# Side-chain replacements in a minibinder for the USP7 MATH domain

The target was the MATH domain of ubiquitin carboxyl-terminal hydrolase 7 (USP7) from Drosophila melanogaster.

Target sequence: ETTFSFTVENVVQLKSQRLSPPVYVRMLPWRIMVIPNDRALGFFLQCNGENDSPTWSCNAIAELRLKCHKPDAQPFTRARIKHLFYSKENDYGYSNFITWQELKDSEKSYVHNNSITLEVHV

Starting binder sequence: QKEREEKIEEAFKIHKFIKRKFPDLKFEKKNKKFFEKLEKVLDKKSEEFFELYKSPFFDEEKIRKFMKEMREVKEKMEKLLQ

In silico complex, binder last:
Amino acid sequence: ETTFSFTVENVVQLKSQRLSPPVYVRMLPWRIMVIPNDRALGFFLQCNGENDSPTWSCNAIAELRLKCHKPDAQPFTRARIKHLFYSKENDYGYSNFITWQELKDSEKSYVHNNSITLEVHV
Amino acid sequence: QKEREEKIEEAFKIHKFIKRKFPDLKFEKKNKKFFEKLEKVLDKKSEEFFELYKSPFFDEEKIRKFMKEMREVKEKMEKLLQ
């Protein structure tokens, strides 16, 4: 089990996919993938995305978390994902993880310095 | 070989469409038993697709059956969106 995070800067102005640096777990590189759409921020977990080989696979269960910057607050999460990762299906997650309205709500404290912090527990 | 690649790519498009939409639909809908059952089906189909992707041999009947089942899942999901 491993937990890693990625801070997305300038999140309100995000126009295209953003991909975190890799974190190696069990010799595979894992990345947080963020994809904006009109209504919501997409949040996905990618495994070994640069390797086209048909020989690898990894079955994983993960929790995708959005940090709340209030002290002792619980992160925003969705149901855990379960996915068989391999070269043709190297990412999985939520296209509508959180709406822009909820993400930008000042009372929710997800945004700090025009940035959010996403975390994956795999 | 070319026919196999075309059929596999077509099956992949349907499968990926479903896998991309499913997590959001599961979260938004309150029919827990339906989505738990569908999740098990999708997990099994992902394993079947991976095995089809790895195989050098063309099994048209397995691919056709897989595509039919995925289209049925897609239709059920689309009805829930309405």
């Amino acid at each position: 089990e491993t937990t890693f995070s990625f801070t997305v800067e300038n999140v309100v102005q995000l126009k295209s996919q953003r991909l975190s640096p890799p974190v190696y777990v069990r010799m595979l590189p894992w990345r947080i993938m963020v994809i904006p759409n009109d209504r919501a921020l997409g949040f996905f977990l990618q495994c070994n995305g640069e390797n086209d080989s048909p020989t690898w696979s990894c079955n994983a269960i993960a929790e995708l978390r959005l940090k709340c910057h209030k002290p002792d607050a619980q992160p925003f999460t969705r149901a855990r994902i379960k996915h068989l990762f391999y070269s043709k299906e190297n990412d999985y997650g939520y296209s509508n993880f959180i709406t822009w309205q909820e993400l930008k709500d000042s009372e929710k404290s997800y945004v700090h310095n025009n940035s959010i912090t996403l975390e994956v527990h795999v | 070989q070319k026919e196999r690649e075309e059929k596999i790519e077509e099956a992949f498009k349907i499968h990926k469409f479903i896998k991309r939409k499913f997590p959001d639909l599961k979260f938004e809908k309150k029919n827990k038993k339906f989505f738990e059952k569908l999740e098990k089906v999708l997990d099994k189909k992902s394993e079947e697709f991976f095995e089809l992707y790895k195989s050098p041999f063309f099994d048209e009947e397995k691919i056709r059956k897989f595509m039919k089942e995925m289209r049925e899942v897609k239709e059920k999901m689309e009805k829930l969106l309405q």

All structures and rankings here come from computed predictions of the interface, and no affinity was measured.

## 1. K26Q+M67I

K26Q+M67I ranked better than the starting binder and became the working design. The starting binder could not be placed reliably on the target. In the variant, Q26 in helix 1 grazed target A79 and Y94, while I67 in helix 3 made no lasting contact. Removing a positive charge near the target's arginine-bearing loop may have helped, but neither replacement was tested alone.

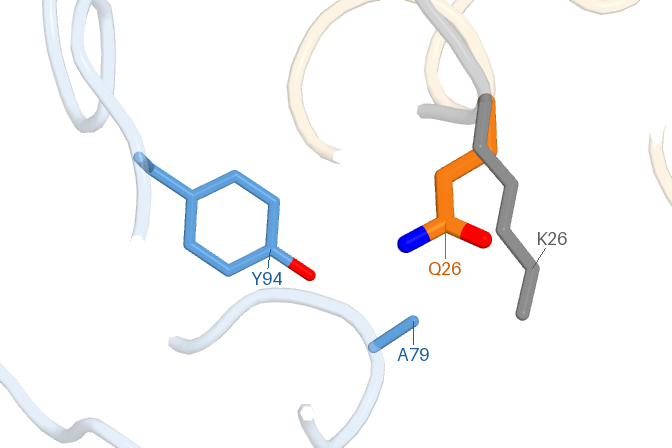
K26Q near target A79 and Y94, with the old side chain in gray, the new one in orange and target residues in blue. In every panel, a dashed line is a polar contact in that particular model; a bond that most other predictions lack is treated as absent in the text.

## 2. F27D

F27D left the ranking about level, so it was not kept. In the binder loop after helix 1, phenylalanine had rested against target R78 and Y94. Aspartate stayed against R78, formed a salt bridge with it and hydrogen-bonded to the backbone of target A79. These polar gains apparently offset the lost aromatic contact with Y94.

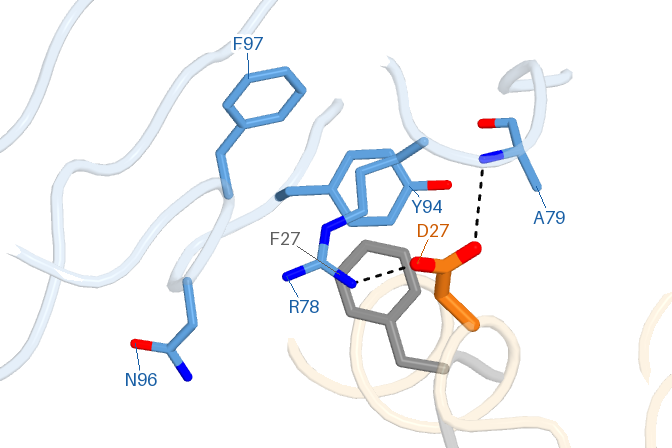
F27D with target R78, A79 and Y94.

## 3. D24N+S46R

D24N+S46R ranked far worse and was dropped. Binder D24, in helix 1, had lain against target Y94, S95 and N96, hydrogen-bonding to the backbone of the last two. Binder S46, in helix 2, had only brushed target L84. The variant had no dependable placement. Asparagine may have been a poorer partner for backbone NH groups, or arginine may have crowded L84.

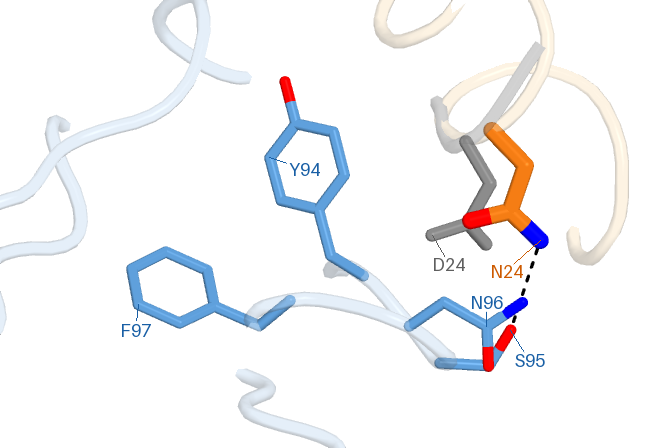
D24N beside target Y94, S95 and N96.

## 4. F12D+P23H

With F12D+P23H the design ranked worse, and both were discarded. In helix 1, F12 had leaned on target K88 and E89, and P23 on the target strand at Y92, G93 and Y94. The binder's position became uncertain. Aspartate would put a negative charge near E89, and histidine would need more room against the strand, so either could have been responsible.

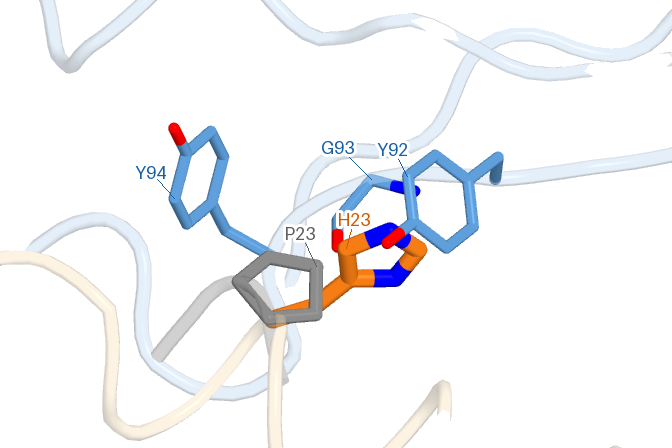
P23H near target Y92, G93 and Y94, with the variant overlaid on the earlier design's pose.

## 5. F50W

F50W ranked about the same, and the working design stood. The larger ring in helix 2 kept phenylalanine's contacts with target S57, L84 and Y86 and also reached W56. Elsewhere, binder R20 hydrogen-bonded to the target D91 backbone, binder D24 to target S95, and binder Y53 met target P54. The site had room for tryptophan, but the added contacts brought no clear benefit.

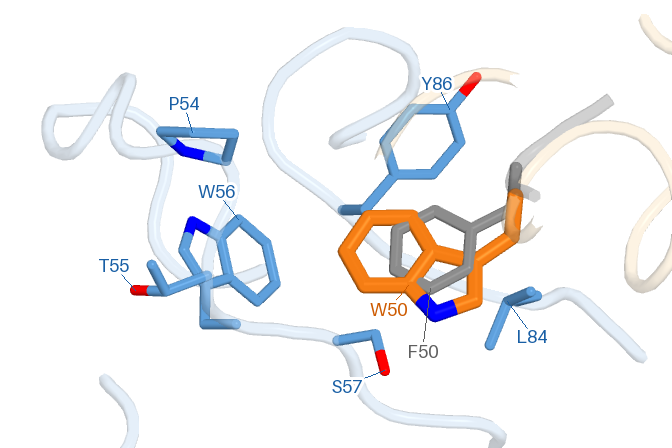
F50W among target W56, S57, L84 and Y86.

## 6. R20I+F49W

The pair R20I+F49W ranked worse and was set aside. Binder R20, in helix 1, had touched target F44 and formed a salt bridge with target D91, while F49 in helix 2 had sat against target Y86. No trustworthy pose emerged for the variant. Isoleucine offers nothing polar to D91, a plausible cost, though the bulkier tryptophan may also have interfered.

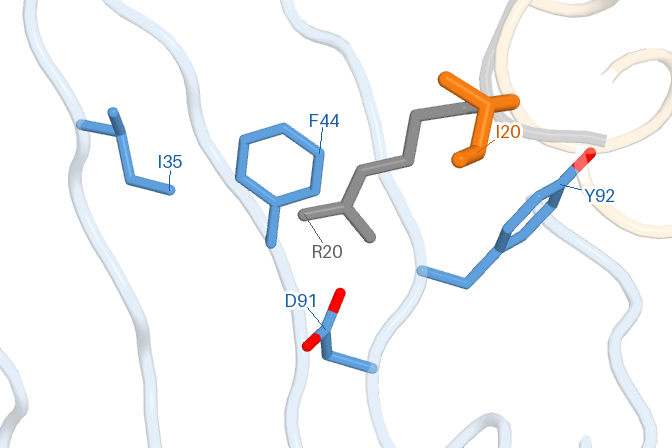
R20I near target F44, D91 and Y92.

## 7. F49Y+Y53F

F49Y+Y53F also ranked worse and was not adopted. Both helix 2 rings had contacted target Y86, with binder Y53 also reaching target K88. The replacements amounted to moving a hydroxyl from one ring to the other, yet the binder no longer docked convincingly. The old contacts did not reveal which change mattered.

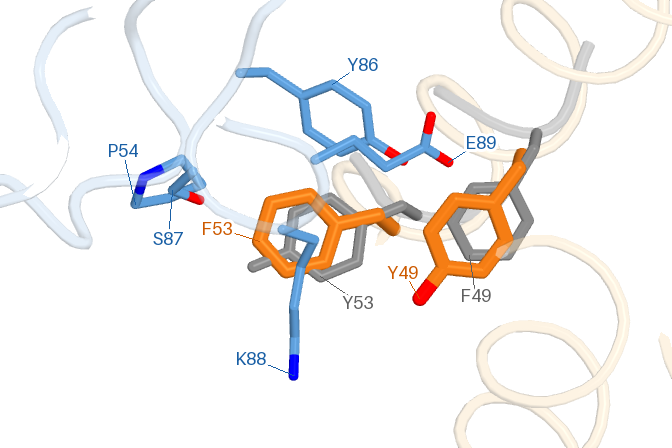
F49Y+Y53F beside target Y86, S87, K88 and E89.

## 8. E9D+F49Y

A worse ranking ruled out E9D+F49Y. Binder E9, in helix 1, had formed a salt bridge with target K88, which the shorter aspartate might struggle to reach. Tyrosine again replaced the binder phenylalanine next to target Y86, and again the pose was unreliable. This cast suspicion on the added hydroxyl, although F49Y was never tested by itself.

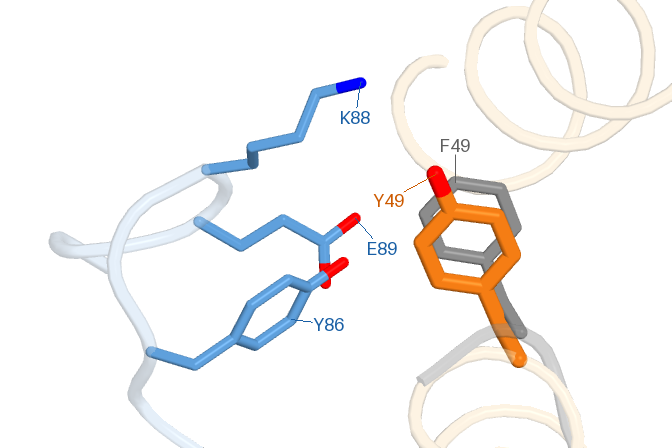
F49Y near target Y86, K88 and E89.

## 9. P23A

P23A ranked far better and became the working design. Proline had touched target Y92, G93 and Y94, and alanine kept both tyrosine contacts. Binder K19 gained hydrogen bonds to target H83 and the K82 backbone, and binder F49 reached target E89, while binder D24 lost contact with target Y94.

Proline lacks a backbone NH and can distort a helix. Alanine favors helices and is small, so it probably let helix 1 settle more closely against the target strand.

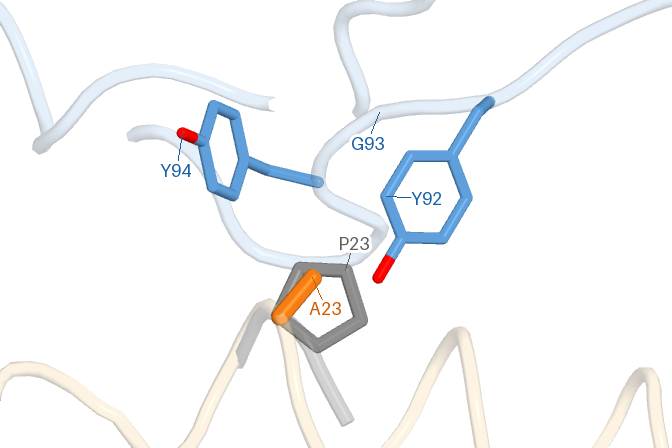
P23A facing target Y92, G93 and Y94.

## 10. H15F+R20Y

H15F+R20Y ranked far worse and was rejected. In helix 1, H15 had hydrogen-bonded to target E89, which phenylalanine only skimmed. Binder Y20 gave up arginine's salt bridge with target D91 but hydrogen-bonded to its side chain and backbone, kept the target F44 contact and added Y92.

Binder K19 formed a salt bridge with E89 and lost its bond to the target K82 backbone. Binder D43 and F49 also lost packing against K82 and E89, respectively. Since tyrosine found new interactions, losing the histidine bond seemed the likelier cause.

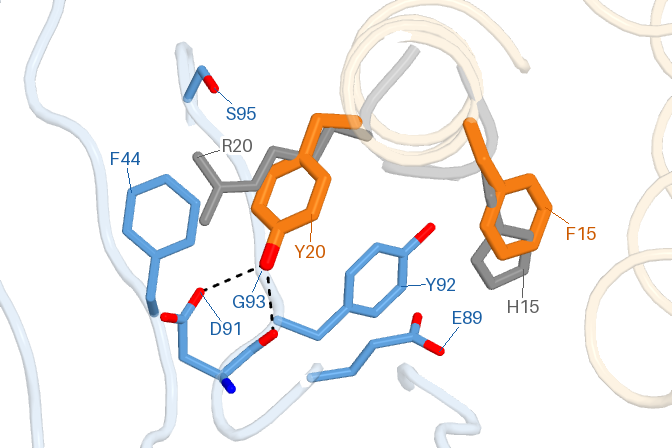
H15F+R20Y with target F44, E89, D91 and Y92.

## 11. E9T+D24Y

E9T+D24Y ranked far worse, leaving the working design unchanged. Threonine could not preserve binder E9's salt bridge with target K88. Tyrosine put a large ring where binder D24 had bonded to the backbone of target S95 and N96. The variant could not be positioned with confidence, perhaps because helix 1 had lost polar anchors at both ends of its contact surface.

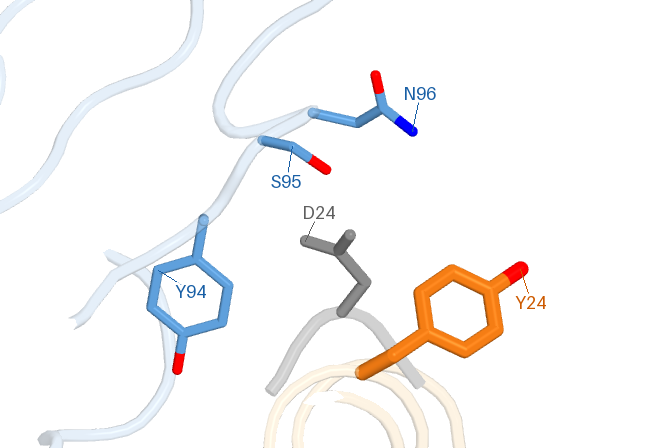
D24Y by target Y94, S95 and N96.

## 12. R20Y+F27D+F50L

R20Y+F27D+F50L ranked better, and all three were carried forward. Binder Y20 again traded the salt bridge for hydrogen bonds to target D91 and lay against target F44 and Y92. Binder D27 exchanged aromatic packing for a salt bridge with target R78 and a bond to the A79 backbone. Binder L50 kept target L84 and Y86 but no longer reached S57.

Binder D24 gained hydrogen bonds to target R78 and N96, and binder K19 settled against target H83, while binder K54 lost its bond to the target P54 backbone. Credit could not be divided, but the result showed that Y20 could suit this interface with binder H15 present.

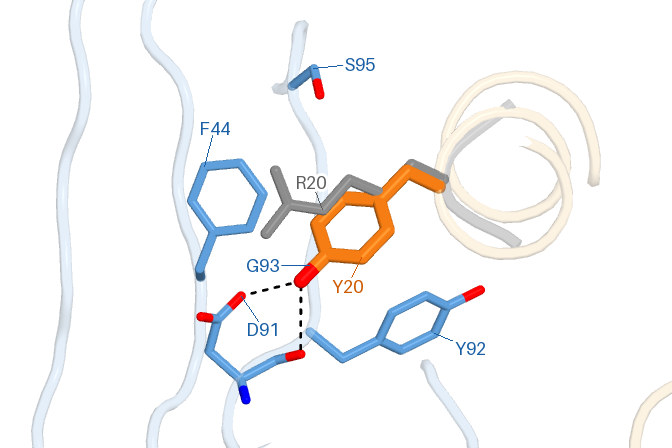
R20Y against target F44, D91 and Y92.

## 13. D24W+Q26Y

With D24W+Q26Y the ranking was far worse, and neither was retained. Binder W24 merely rested on target R78, losing aspartate's hydrogen bonds to R78, S95 and N96. Binder Y26 touched target A79 and R80 but lacked glutamine's bond to the R80 backbone. Binder K19 also came away from target H83. Aromatic bulk seemed a poor substitute for the polar network at this end of helix 1.

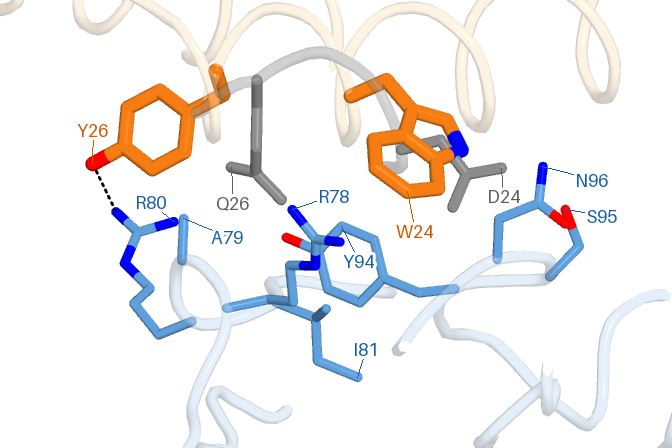
D24W+Q26Y near target R78, A79, R80, S95 and N96.

## 14. F12L+F49L

F12L+F49L ranked better and became the working design. Binder L12 preserved the contacts with target K88 and E89. Binder F49 had by then only glanced off target Y86, K88 and E89, and leucine remained lightly in touch with Y86 and E89. Binder H15 and K16 now pressed against E89, and K16 hydrogen-bonded to the K88 backbone. Together, the smaller side chains may have let this target loop approach helix 1.

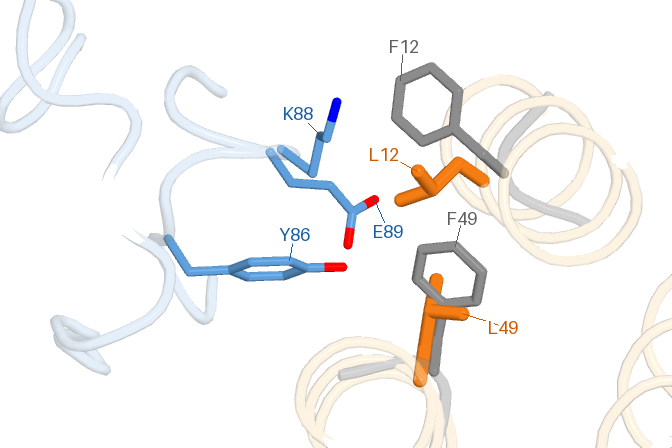
F12L+F49L around target Y86, K88 and E89.

## 15. L12Y

On its own, L12Y ranked worse, so leucine stayed. Tyrosine touched target K88 but not E89, and binder K16 lost both its bond to the K88 backbone and its contact with E89. A new hydrogen bond from binder Y53 to the target D52 backbone did not compensate. The result suggested that a ring at binder position 12 held the target loop away from K16.

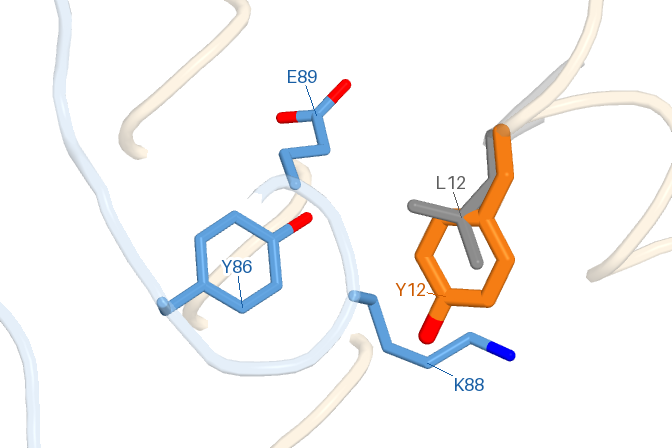
L12Y next to target Y86, K88 and E89.

## 16. L12F+D27E

L12F+D27E ranked far worse and was discarded. Binder F12 contacted target Y86 and K88 instead of K88 and E89, and binder K16 again lost its hold on that loop. Binder E27 kept the salt bridge with target R78 and the bond to the A79 backbone. Binder Q26 gained a hydrogen bond to target Y94, but the backbone of binder D24 lost its bond to R78. The ring and the longer acid could both have contributed.

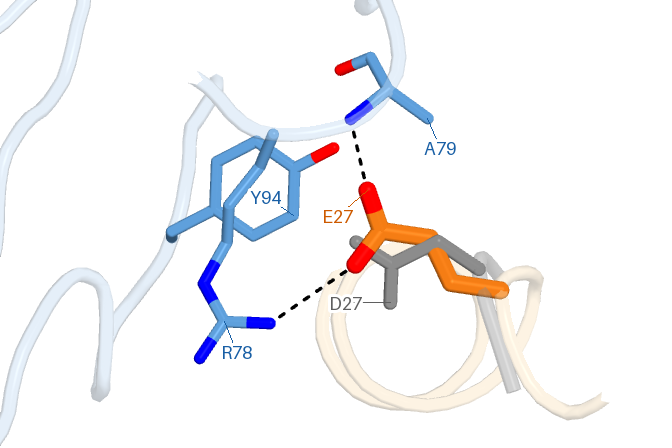
D27E with target R78, A79 and Y94.

## 17. L12F+F22I

The combination L12F+F22I likewise ranked far worse and was not kept. Binder F12 again favored target Y86 and K88. Binder H15 and K16 lost their packing against target E89, and K16 its bond to the K88 backbone, although binder Q26 bonded to target Y94. In helix 1, F22 had grazed target Y92, while isoleucine made no persistent contact. The recurring K16 losses pointed toward the ring at position 12, without clearing F22I.

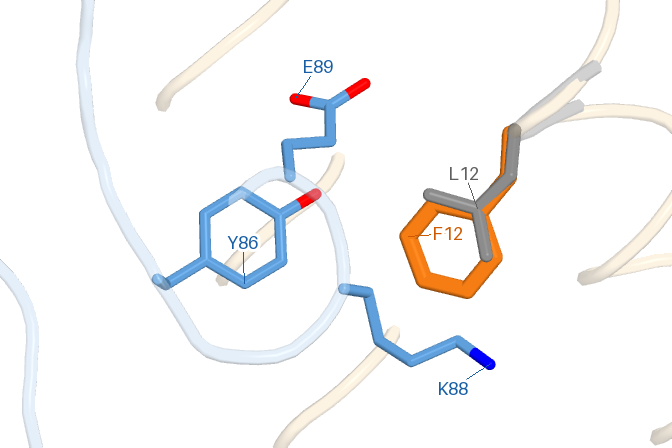
L12F beside target Y86, K88 and E89.

## 18. D24N+D27E

D24N+D27E ranked worse, and the working design remained. Binder N24 made a hydrogen bond to target S95 but lost aspartate's bonds to R78, N96 and the S95 backbone. Binder E27 preserved the links to target R78 and A79, and binder Q26 bonded to target Y94. Asparagine replaces a hydrogen-bond acceptor with a donor and removes the charge, which probably weakened the network, though its effect was not isolated.

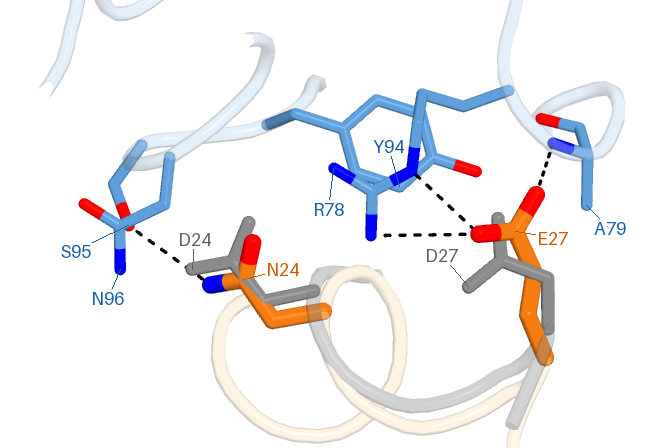
D24N+D27E near target R78, A79, Y94, S95 and N96.

## The final design and the target's preferences

Variant 14 was the best overall, ranking far better than the start with a confidently predicted interface. It carried F12L, R20Y, P23A, K26Q, F27D, F49L, F50L and M67I.

Final binder sequence: QKEREEKIEEALKIHKFIKYKFADLQDEKKNKKFFEKLEKVLDKKSEELLELYKSPFFDEEKIRKFIKEMREVKEKMEKLLQ

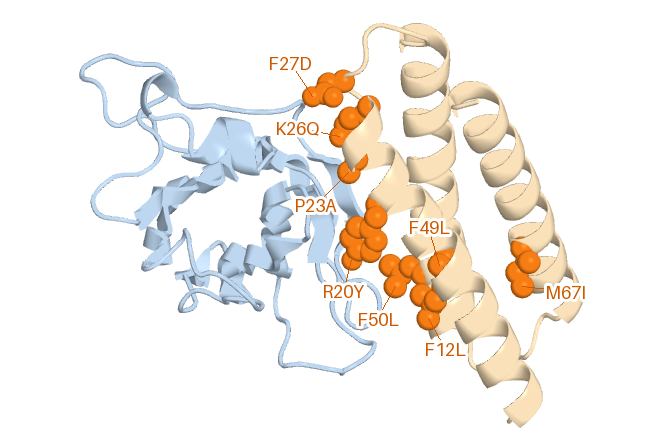
The final complex, with the target in pale blue, the binder in pale orange and side chains changed from the start as orange spheres.

The predictions favored a binder whose helix 1 carried most of the interface. The clearest preference was for alanine over proline at binder position 23, facing target Y92. Near target K88 and E89, they favored leucine at binder position 12, alongside hydrogen-bonding H15 and K16. Binder K19 linked to target K82, H83 and Y92, while Y20 offered both a ring for target F44 and Y92 and hydrogen bonds to D91.

Farther along, the favored residues were polar: binder D24 for the target S95 and N96 backbone, Q26 for the R80 backbone, and D27 for R78 and A79, although D27 alone brought no gain. On helix 2, binder E39 and D43 paired with target R80 and K82, while S46, L50 and Y53 covered the patch around target L84 and Y86.

The predictions argued against aromatic rings at binder position 12. Every variant that replaced D24, H15 or E9, or enlarged F49, also ranked worse, though each carried a second replacement. Overall, they favored compact side chains that left room for hydrogen bonds to the target's backbone.